Mutations in a nanobody designed against muconolactone delta-isomerase

The site on muconolactone delta-isomerase considered here is largely helical and chemically mixed. Charged side chains, a histidine, a glutamine and several threonines lie among leucine, alanine and proline. A binder must therefore cover nonpolar surface while leaving the polar groups either paired or open to water. All structures and outcomes below come from computation, so they predict binding and do not measure it.

The target sequence is: MPHEYLVNIHIQVPASLPPSELDELRRRERDTAQHLAATGHLVRLWRVPGEWANWGLWRAENETELEALLSTLPLRPFMRITVHPTGPHPSDPLATGQ

The starting design, a 120-residue nanobody (VHH), is: QVQLQESGGGLVQPGGSLRLSCAASGSTVSDLSFGWYRQDPGKGRELVALITTSGGTPYAGSVKGRFTISRDNAKNTVYLEMSSLKPEDTAVYYCNAVLYTYWDRGRVFWGQGTQVTVSS

Predicted structure:
Amino acid sequence: MPHEYLVNIHIQVPASLPPSELDELRRRERDTAQHLAATGHLVRLWRVPGEWANWGLWRAENETELEALLSTLPLRPFMRITVHPTGPHPSDPLATGQ
Amino acid sequence: QVQLQESGGGLVQPGGSLRLSCAASGSTVSDLSFGWYRQDPGKGRELVALITTSGGTPYAGSVKGRFTISRDNAKNTVYLEMSSLKPEDTAVYYCNAVLYTYWDRGRVFWGQGTQVTVSS
């Protein structure tokens, strides 16, 4: 059964990166994220207001697979990432039996 | 609507090469995002490589530099060129495709899989 992870990502690109190159990377990032969402690996994504940062709920068999998934993101070289494993909680309001 | 058929698997010695194919029907290859995944018995599927509608080709770290994903729109086929194969690459390899839709984060289609065995 796959595990779930809360992943915090902060993005910072060099000022020297040409704007057209950044636009291309952002487009490819969205396409990659859409594929990962469709296949069930990226479950939810929230923007951190006022920052180029997000929280994501990810599914993977383990942290090694999670790193493999994250490494497919085109903006990975510019990310600072923290990973927080999560599990089911009996008081989860969305749990079966609510 | 979209059907995927993998081929090209087999038995190969360590250090060898294989080329997997994923033939698509029911939609043009350029409209789809494709992925190659692999699965050991009793484990979940592991992402290997993607080729997105914008043409980006991200790879899992374990295969970077050894595997290459590509598409041939004229043949409606996606390929995975595998080189420097290791026993750890032994798995059933699955092709998938995502057709993006408004409501479902894209419809997902899977092939039946092709076995790759790396053994002396």

Residues are numbered sequentially along each chain, not by an antibody scheme. In the starting model, binder Ser33, Leu50, Asn96 and Val98 gather around target His35, and the nanobody's CDR2 loop reaches target Arg27, Asp31 and Thr72. Its CDR3 loop covers target Gln34 and Ala38, while framework residues meet target Thr39, Leu69 and Thr72. Each trial mutates the binder and is compared with the parent sequence, meaning the best design up to that point.

Trial 1 changes threonine 52 to tyrosine in CDR2, and the variant underperforms in silico. The threonine packs against target Asp31, whereas the tyrosine variant cannot be placed reliably on the target. A large ring may not fit where a short, branched side chain already reaches the helix.

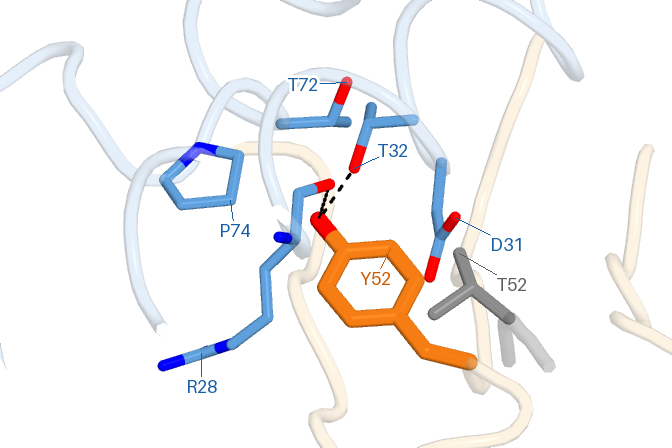
Threonine 52 to tyrosine near target Arg28, Asp31 and Thr32, with the old side chain gray, the new one orange and target residues blue. Each close-up shows one of several predicted models, with close polar atoms joined by dashes; only those that persist from model to model count as bonds in the text.

In trial 2, valine 108 to histidine in CDR3 is predicted to weaken binding. Valine rests on target Ala38, a simple pairing of small nonpolar groups. With histidine the model settles on no dependable arrangement, perhaps because a larger, polar ring is a poor partner for a methyl group.

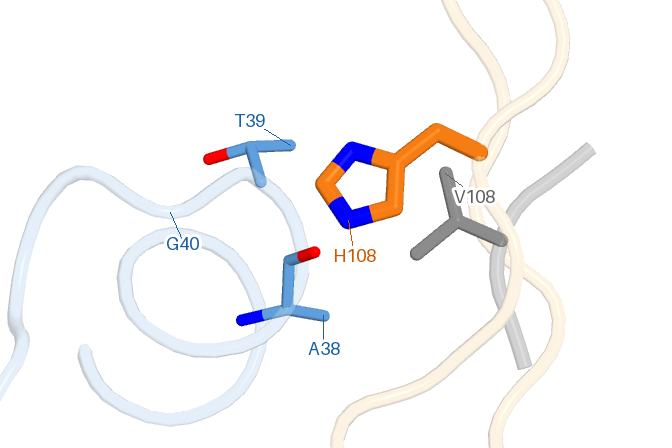
Valine 108 to histidine, with target Ala38, Thr39 and Gly40.

Trial 3, serine 54 to histidine in CDR2, scores about level with the parent sequence. Serine packs on target Arg27 and hydrogen-bonds to Asp31, partly through backbone. Histidine packs on and hydrogen-bonds to both residues, yet the added contact brings no predicted benefit, and serine stays.

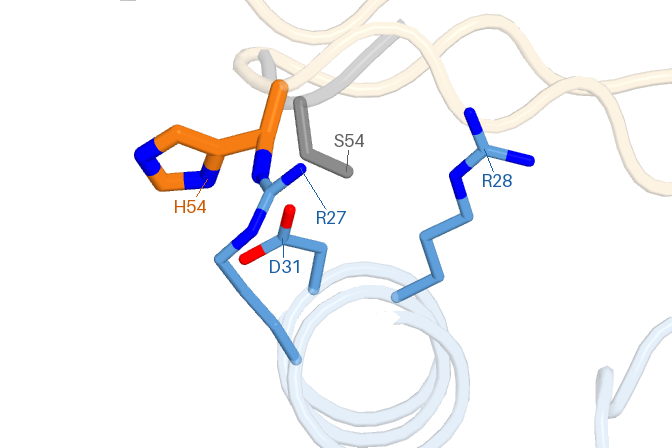
Serine 54 to histidine, with target Arg27, Arg28 and Asp31.

Phenylalanine 34 to leucine, the CDR1 mutation of trial 4, leaves predicted binding essentially unchanged. Either residue only grazes target His35, so exchanging one hydrophobic side chain for another alters little at the interface. The mutation is not kept.

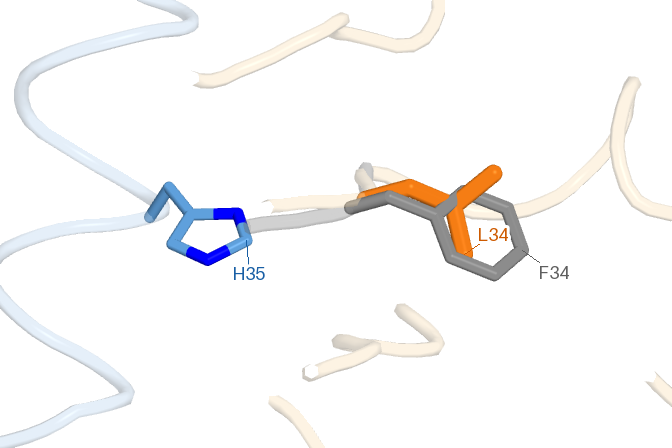
Phenylalanine 34 to leucine, with target His35.

Trial 5 combines tyrosine 100 to histidine with arginine 105 to valine, both in CDR3, and the pair scores below the parent sequence. Tyr100 packs on target Gln34, while Arg105 lies at the fringe of target Ala37, Leu42 and Val43. The variant's placement is uncertain. A smaller ring and a lost charge could each matter, and their effects cannot be separated.

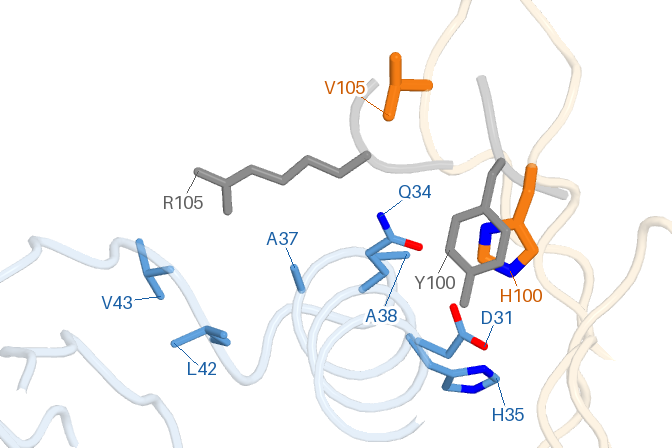
Tyrosine 100 to histidine and arginine 105 to valine, laid onto the earlier design's pose near target Gln34, Ala37, Leu42 and Val43.

Trial 6 changes glycine 56 to tyrosine in CDR2, and the variant outperforms the parent sequence in silico by a wide margin. Glycine, having no side chain, scarcely reaches target Arg28. Tyrosine packs against Arg28, Thr72 and Pro74 and forms a hydrogen bond to the backbone of Thr72. Aromatic rings lie well against arginine and proline, and a hydroxyl can anchor the ring's far end, which probably explains the gain. This variant becomes the parent sequence.

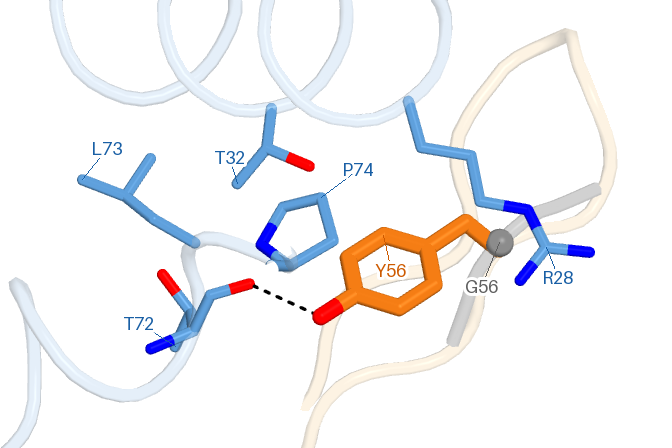
Glycine 56 to tyrosine, with target Arg28, Thr72 and Pro74.

In trial 7, proline 58 to glutamate in CDR2 is computed to be strongly unfavorable. Proline packs on target Thr72, close to the new tyrosine, and the glutamate variant yields no trustworthy complex. A flexible, charged side chain may be a poor substitute for a compact ring that also restrains the backbone.

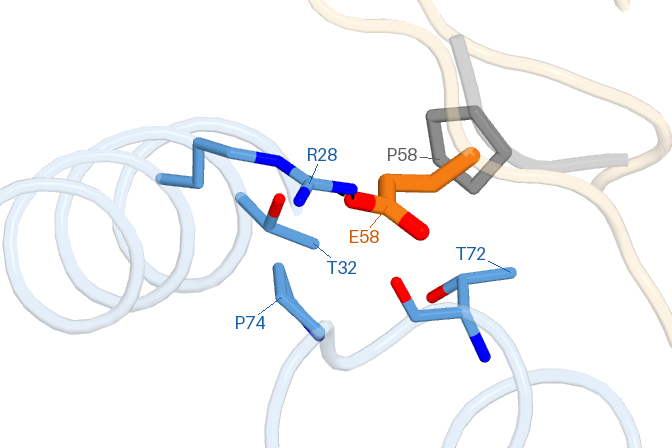
Proline 58 to glutamate, with target Arg28, Thr72 and Pro74.

Trial 8 changes tyrosine 56 to serine, which is expected to hurt badly. The tyrosine's contacts with target Arg28, Thr72 and Pro74 give way to an ill-defined binding mode. Serine retains a hydroxyl but presumably lacks both the reach and the packing surface of the ring.

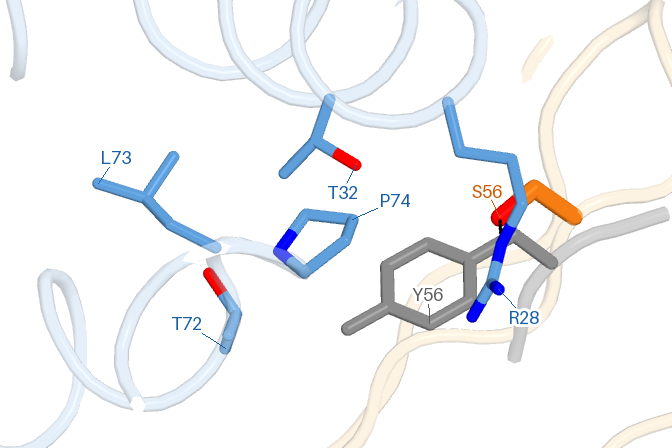
Tyrosine 56 to serine, with target Arg28, Thr72 and Pro74.

Trial 9 pairs phenylalanine 34 to methionine in CDR1 with tyrosine 100 to phenylalanine in CDR3, and the variant is predicted to bind more tightly. Met34 remains marginal to target His35, and Phe100 packs on target Gln34 as the tyrosine does, so that contact needs no hydroxyl. Elsewhere, binder Ser54 gains a hydrogen bond to target Arg27. These small differences do not clearly explain the gain, and neither mutation can be credited alone. Both are carried forward.

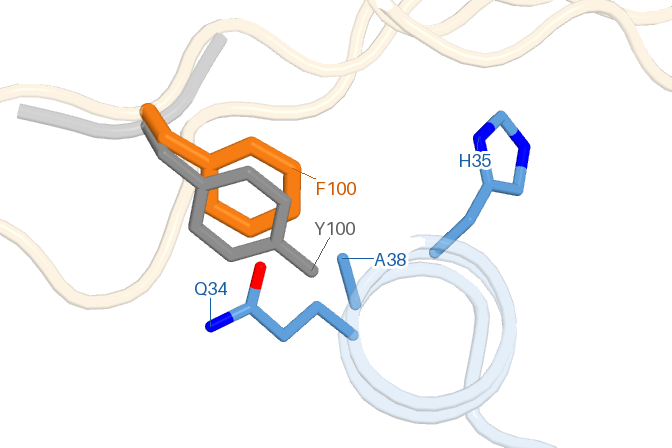
Tyrosine 100 to phenylalanine, with target Gln34, His35 and Ala38.

Trial 10 applies tyrosine 56 to serine to this new parent sequence, and it scores far lower. Here the tyrosine packs on target Arg28 and Pro74 and keeps its hydrogen bond to the Thr72 backbone. With serine the complex is again unresolved, suggesting that the mutations at 34 and 100 cannot stand in for the ring.

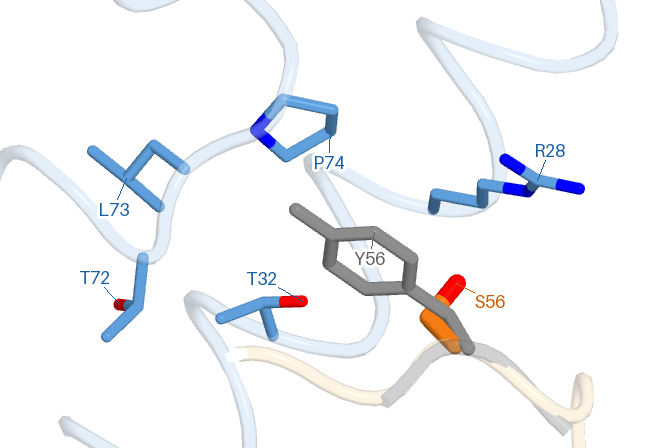
Tyrosine 56 to serine, laid onto the earlier design's pose near target Arg28, Thr72 and Pro74.

With tyrosine 56 to arginine, in trial 11, predicted binding is much weaker. The model finds no reliable replacement for the tyrosine's packing and backbone hydrogen bond. Arginine is long and can donate hydrogen bonds, but it is flexible and would bring positive charge near target Arg28. Length alone appears insufficient here.

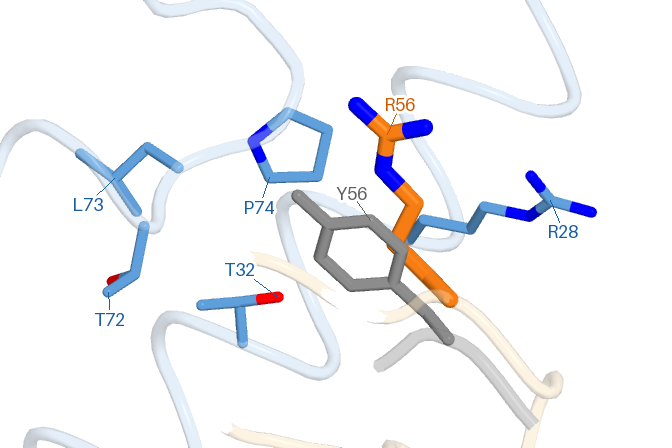
Tyrosine 56 to arginine, with target Arg28, Thr72 and Pro74.

Trial 12 makes adjacent CDR1 mutations, methionine 34 to asparagine and glycine 35 to histidine, and the variant severely underperforms in silico. Both original residues make only glancing contact with target His35, and the variant cannot be positioned with confidence. Asparagine may disturb the nanobody's own hydrophobic packing, or the added ring may crowd the target helix, but the trial does not distinguish these possibilities.

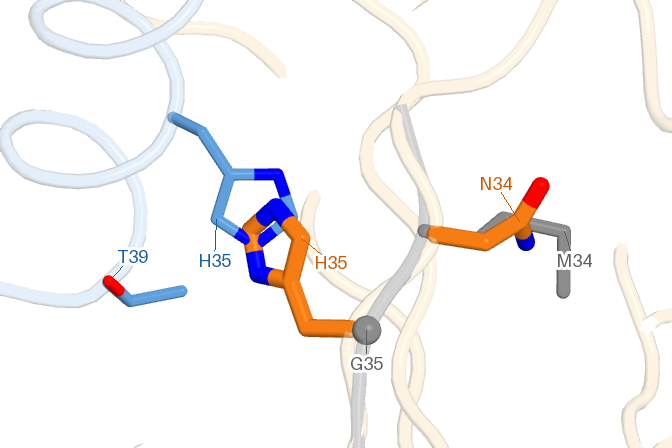
Binder methionine 34 to asparagine and glycine 35 to histidine, laid onto the earlier design's pose near target His35 and Thr39.

In trial 13, asparagine 96 to leucine in CDR3 is computed to be unfavorable. Asparagine hydrogen-bonds to target His35, whereas leucine, of similar size but nonpolar, packs on target Thr39 instead. Binder Tyr37 loses its hydrogen bond and packing with Thr39, and binder Ser54 loses its hydrogen bond to target Arg27. The new nonpolar contact seems not to repay the disruption of these polar pairings.

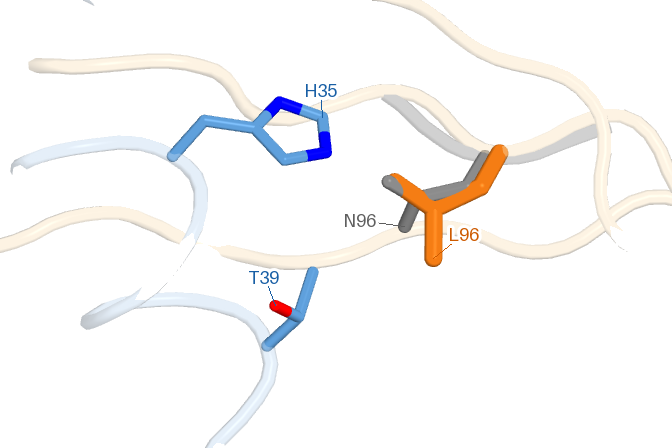
Asparagine 96 to leucine, with target His35 and Thr39.

Trial 14 changes serine 54 to glycine, which is expected to help. Serine hydrogen-bonds to target Arg27 and Asp31, while glycine merely brushes Asp31, so the contacts do not account for the result. Glycine may let the CDR2 turn adopt a more comfortable conformation. Together with the neutral histidine trial, this suggests that hydrogen bonds from this position are worth little, possibly because water competes for them. Gly54 joins the parent sequence.

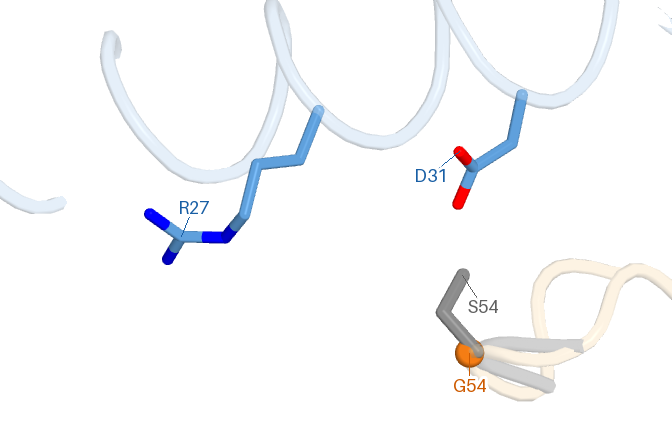
Serine 54 to glycine, with target Arg27 and Asp31.

Leucine 50 to glutamine, in CDR2, scores far below the parent sequence in trial 15. Leucine packs against target His35, and with glutamine no convincing complex emerges. The histidine already has hydrogen-bonding partners in binder Ser33 and Asn96, so this position probably serves to supply nonpolar cover, which an amide does poorly.

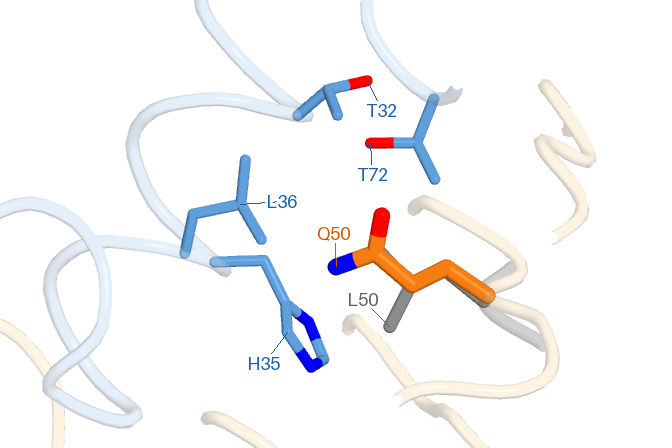
Leucine 50 to glutamine, with target Thr32, His35 and Leu36.

Trial 16 returns to proline 58 to glutamate, and the variant is predicted to bind more weakly. In place of proline's packing on target Thr72, glutamate forms a salt bridge with Arg28 and packs on Pro74. Binder Glu46, Leu47 and Leu50 gain packing on target Ala68, Thr72 and Thr32, respectively. However, binder Tyr56 loses both its contact with Pro74 and its hydrogen bond to the Thr72 backbone. The salt bridge appears to come at the expense of the more valuable tyrosine contacts.

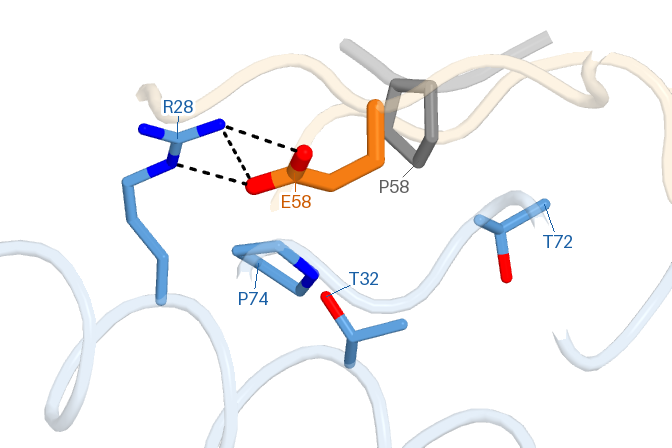
Proline 58 to glutamate, with target Arg28, Thr32, Thr72 and Pro74.

In trial 17, tyrosine 56 to serine, now alongside Gly54, is computed to be highly unfavorable. Serine still packs on target Arg28, but the Pro74 contact and the Thr72 backbone hydrogen bond are gone. Binder Leu47 gains packing on target Thr72, and binder Leu50 and Pro58 on target Thr32, without making up the loss. Touching Arg28 is apparently not enough without spanning to the opposite side of this patch.

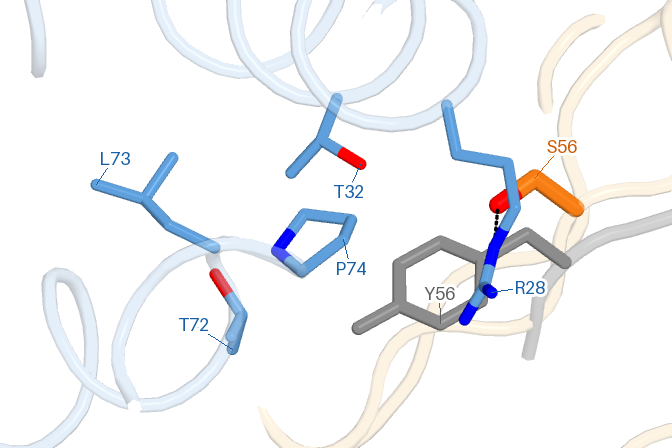
Tyrosine 56 to serine, with target Arg28, Thr32, Thr72 and Pro74.

Trial 18 combines tyrosine 56 to serine with threonine 57 to alanine in CDR2, and predicted binding falls sharply. Ser56 again retains only the packing on target Arg28, and neither residue at position 57 contacts the target consistently. A new backbone hydrogen bond between binder Gly61 and target Ser71 does not compensate. Since the serine mutation alone fares similarly, loss of the tyrosine is the likely cause.

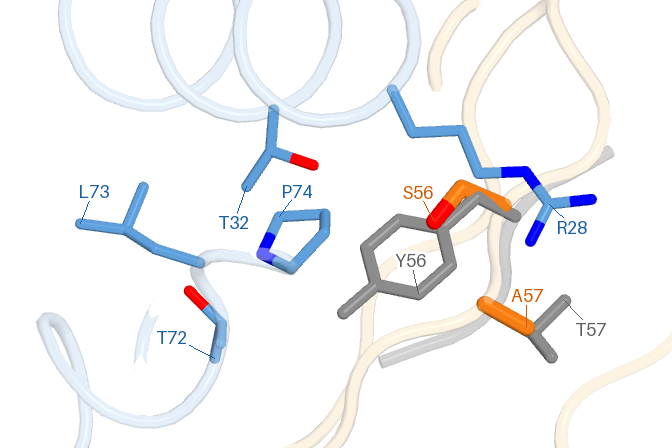
Tyrosine 56 to serine and threonine 57 to alanine, with target Arg28, Thr72 and Pro74.

The best design overall is the variant from trial 14, which carries phenylalanine 34 to methionine, serine 54 to glycine, glycine 56 to tyrosine and tyrosine 100 to phenylalanine. It is predicted to bind much more tightly than the starting design, although confidence in its modelled interface is only moderate.

Its sequence is: QVQLQESGGGLVQPGGSLRLSCAASGSTVSDLSMGWYRQDPGKGRELVALITTGGYTPYAGSVKGRFTISRDNAKNTVYLEMSSLKPEDTAVYYCNAVLFTYWDRGRVFWGQGTQVTVSS

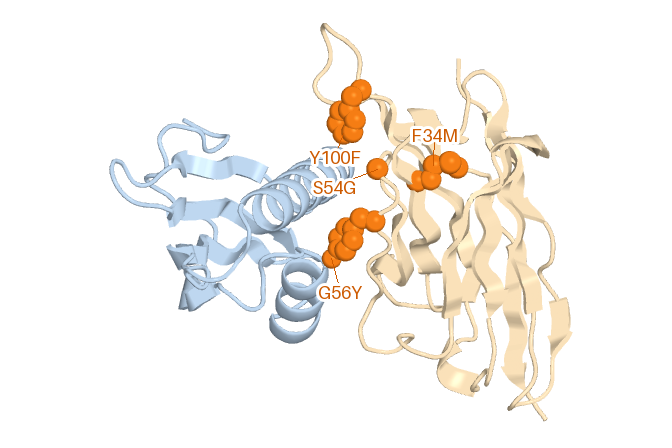
The whole final complex, with the target pale blue, the binder pale orange and the side chains that differ from the start as orange spheres.

Above all, the predictions favor tyrosine at binder position 56, with its ring against target Arg28 and Pro74 and a hydrogen bond to the Thr72 backbone, and with Pro58 packing on Thr72 beside it. Around target His35 they favor nonpolar cover from Leu50 and a hydrogen bond from Asn96. Binder Ser33 and Val98 also contact that histidine, and Tyr37 and Leu47 meet target Thr39 and Leu69, though these positions are untested. Compact side chains are preferred at 52, against target Asp31, and at 108, against target Ala38, with glycine at 54. The best design also has an aromatic ring at 100, on target Gln34, and a hydrophobic residue at 34.

The predictions argue against bulky rings at 52 and 108, a polar residue at 50, leucine at 96, glutamate at 58, and glycine, serine or arginine at 56. They also disfavor Asn34 with His35 and His100 with Val105 in the binder, each tested only as a pair. At this site an added hydrogen bond or salt bridge is not necessarily expected to help, particularly if it displaces the contacts of Tyr56.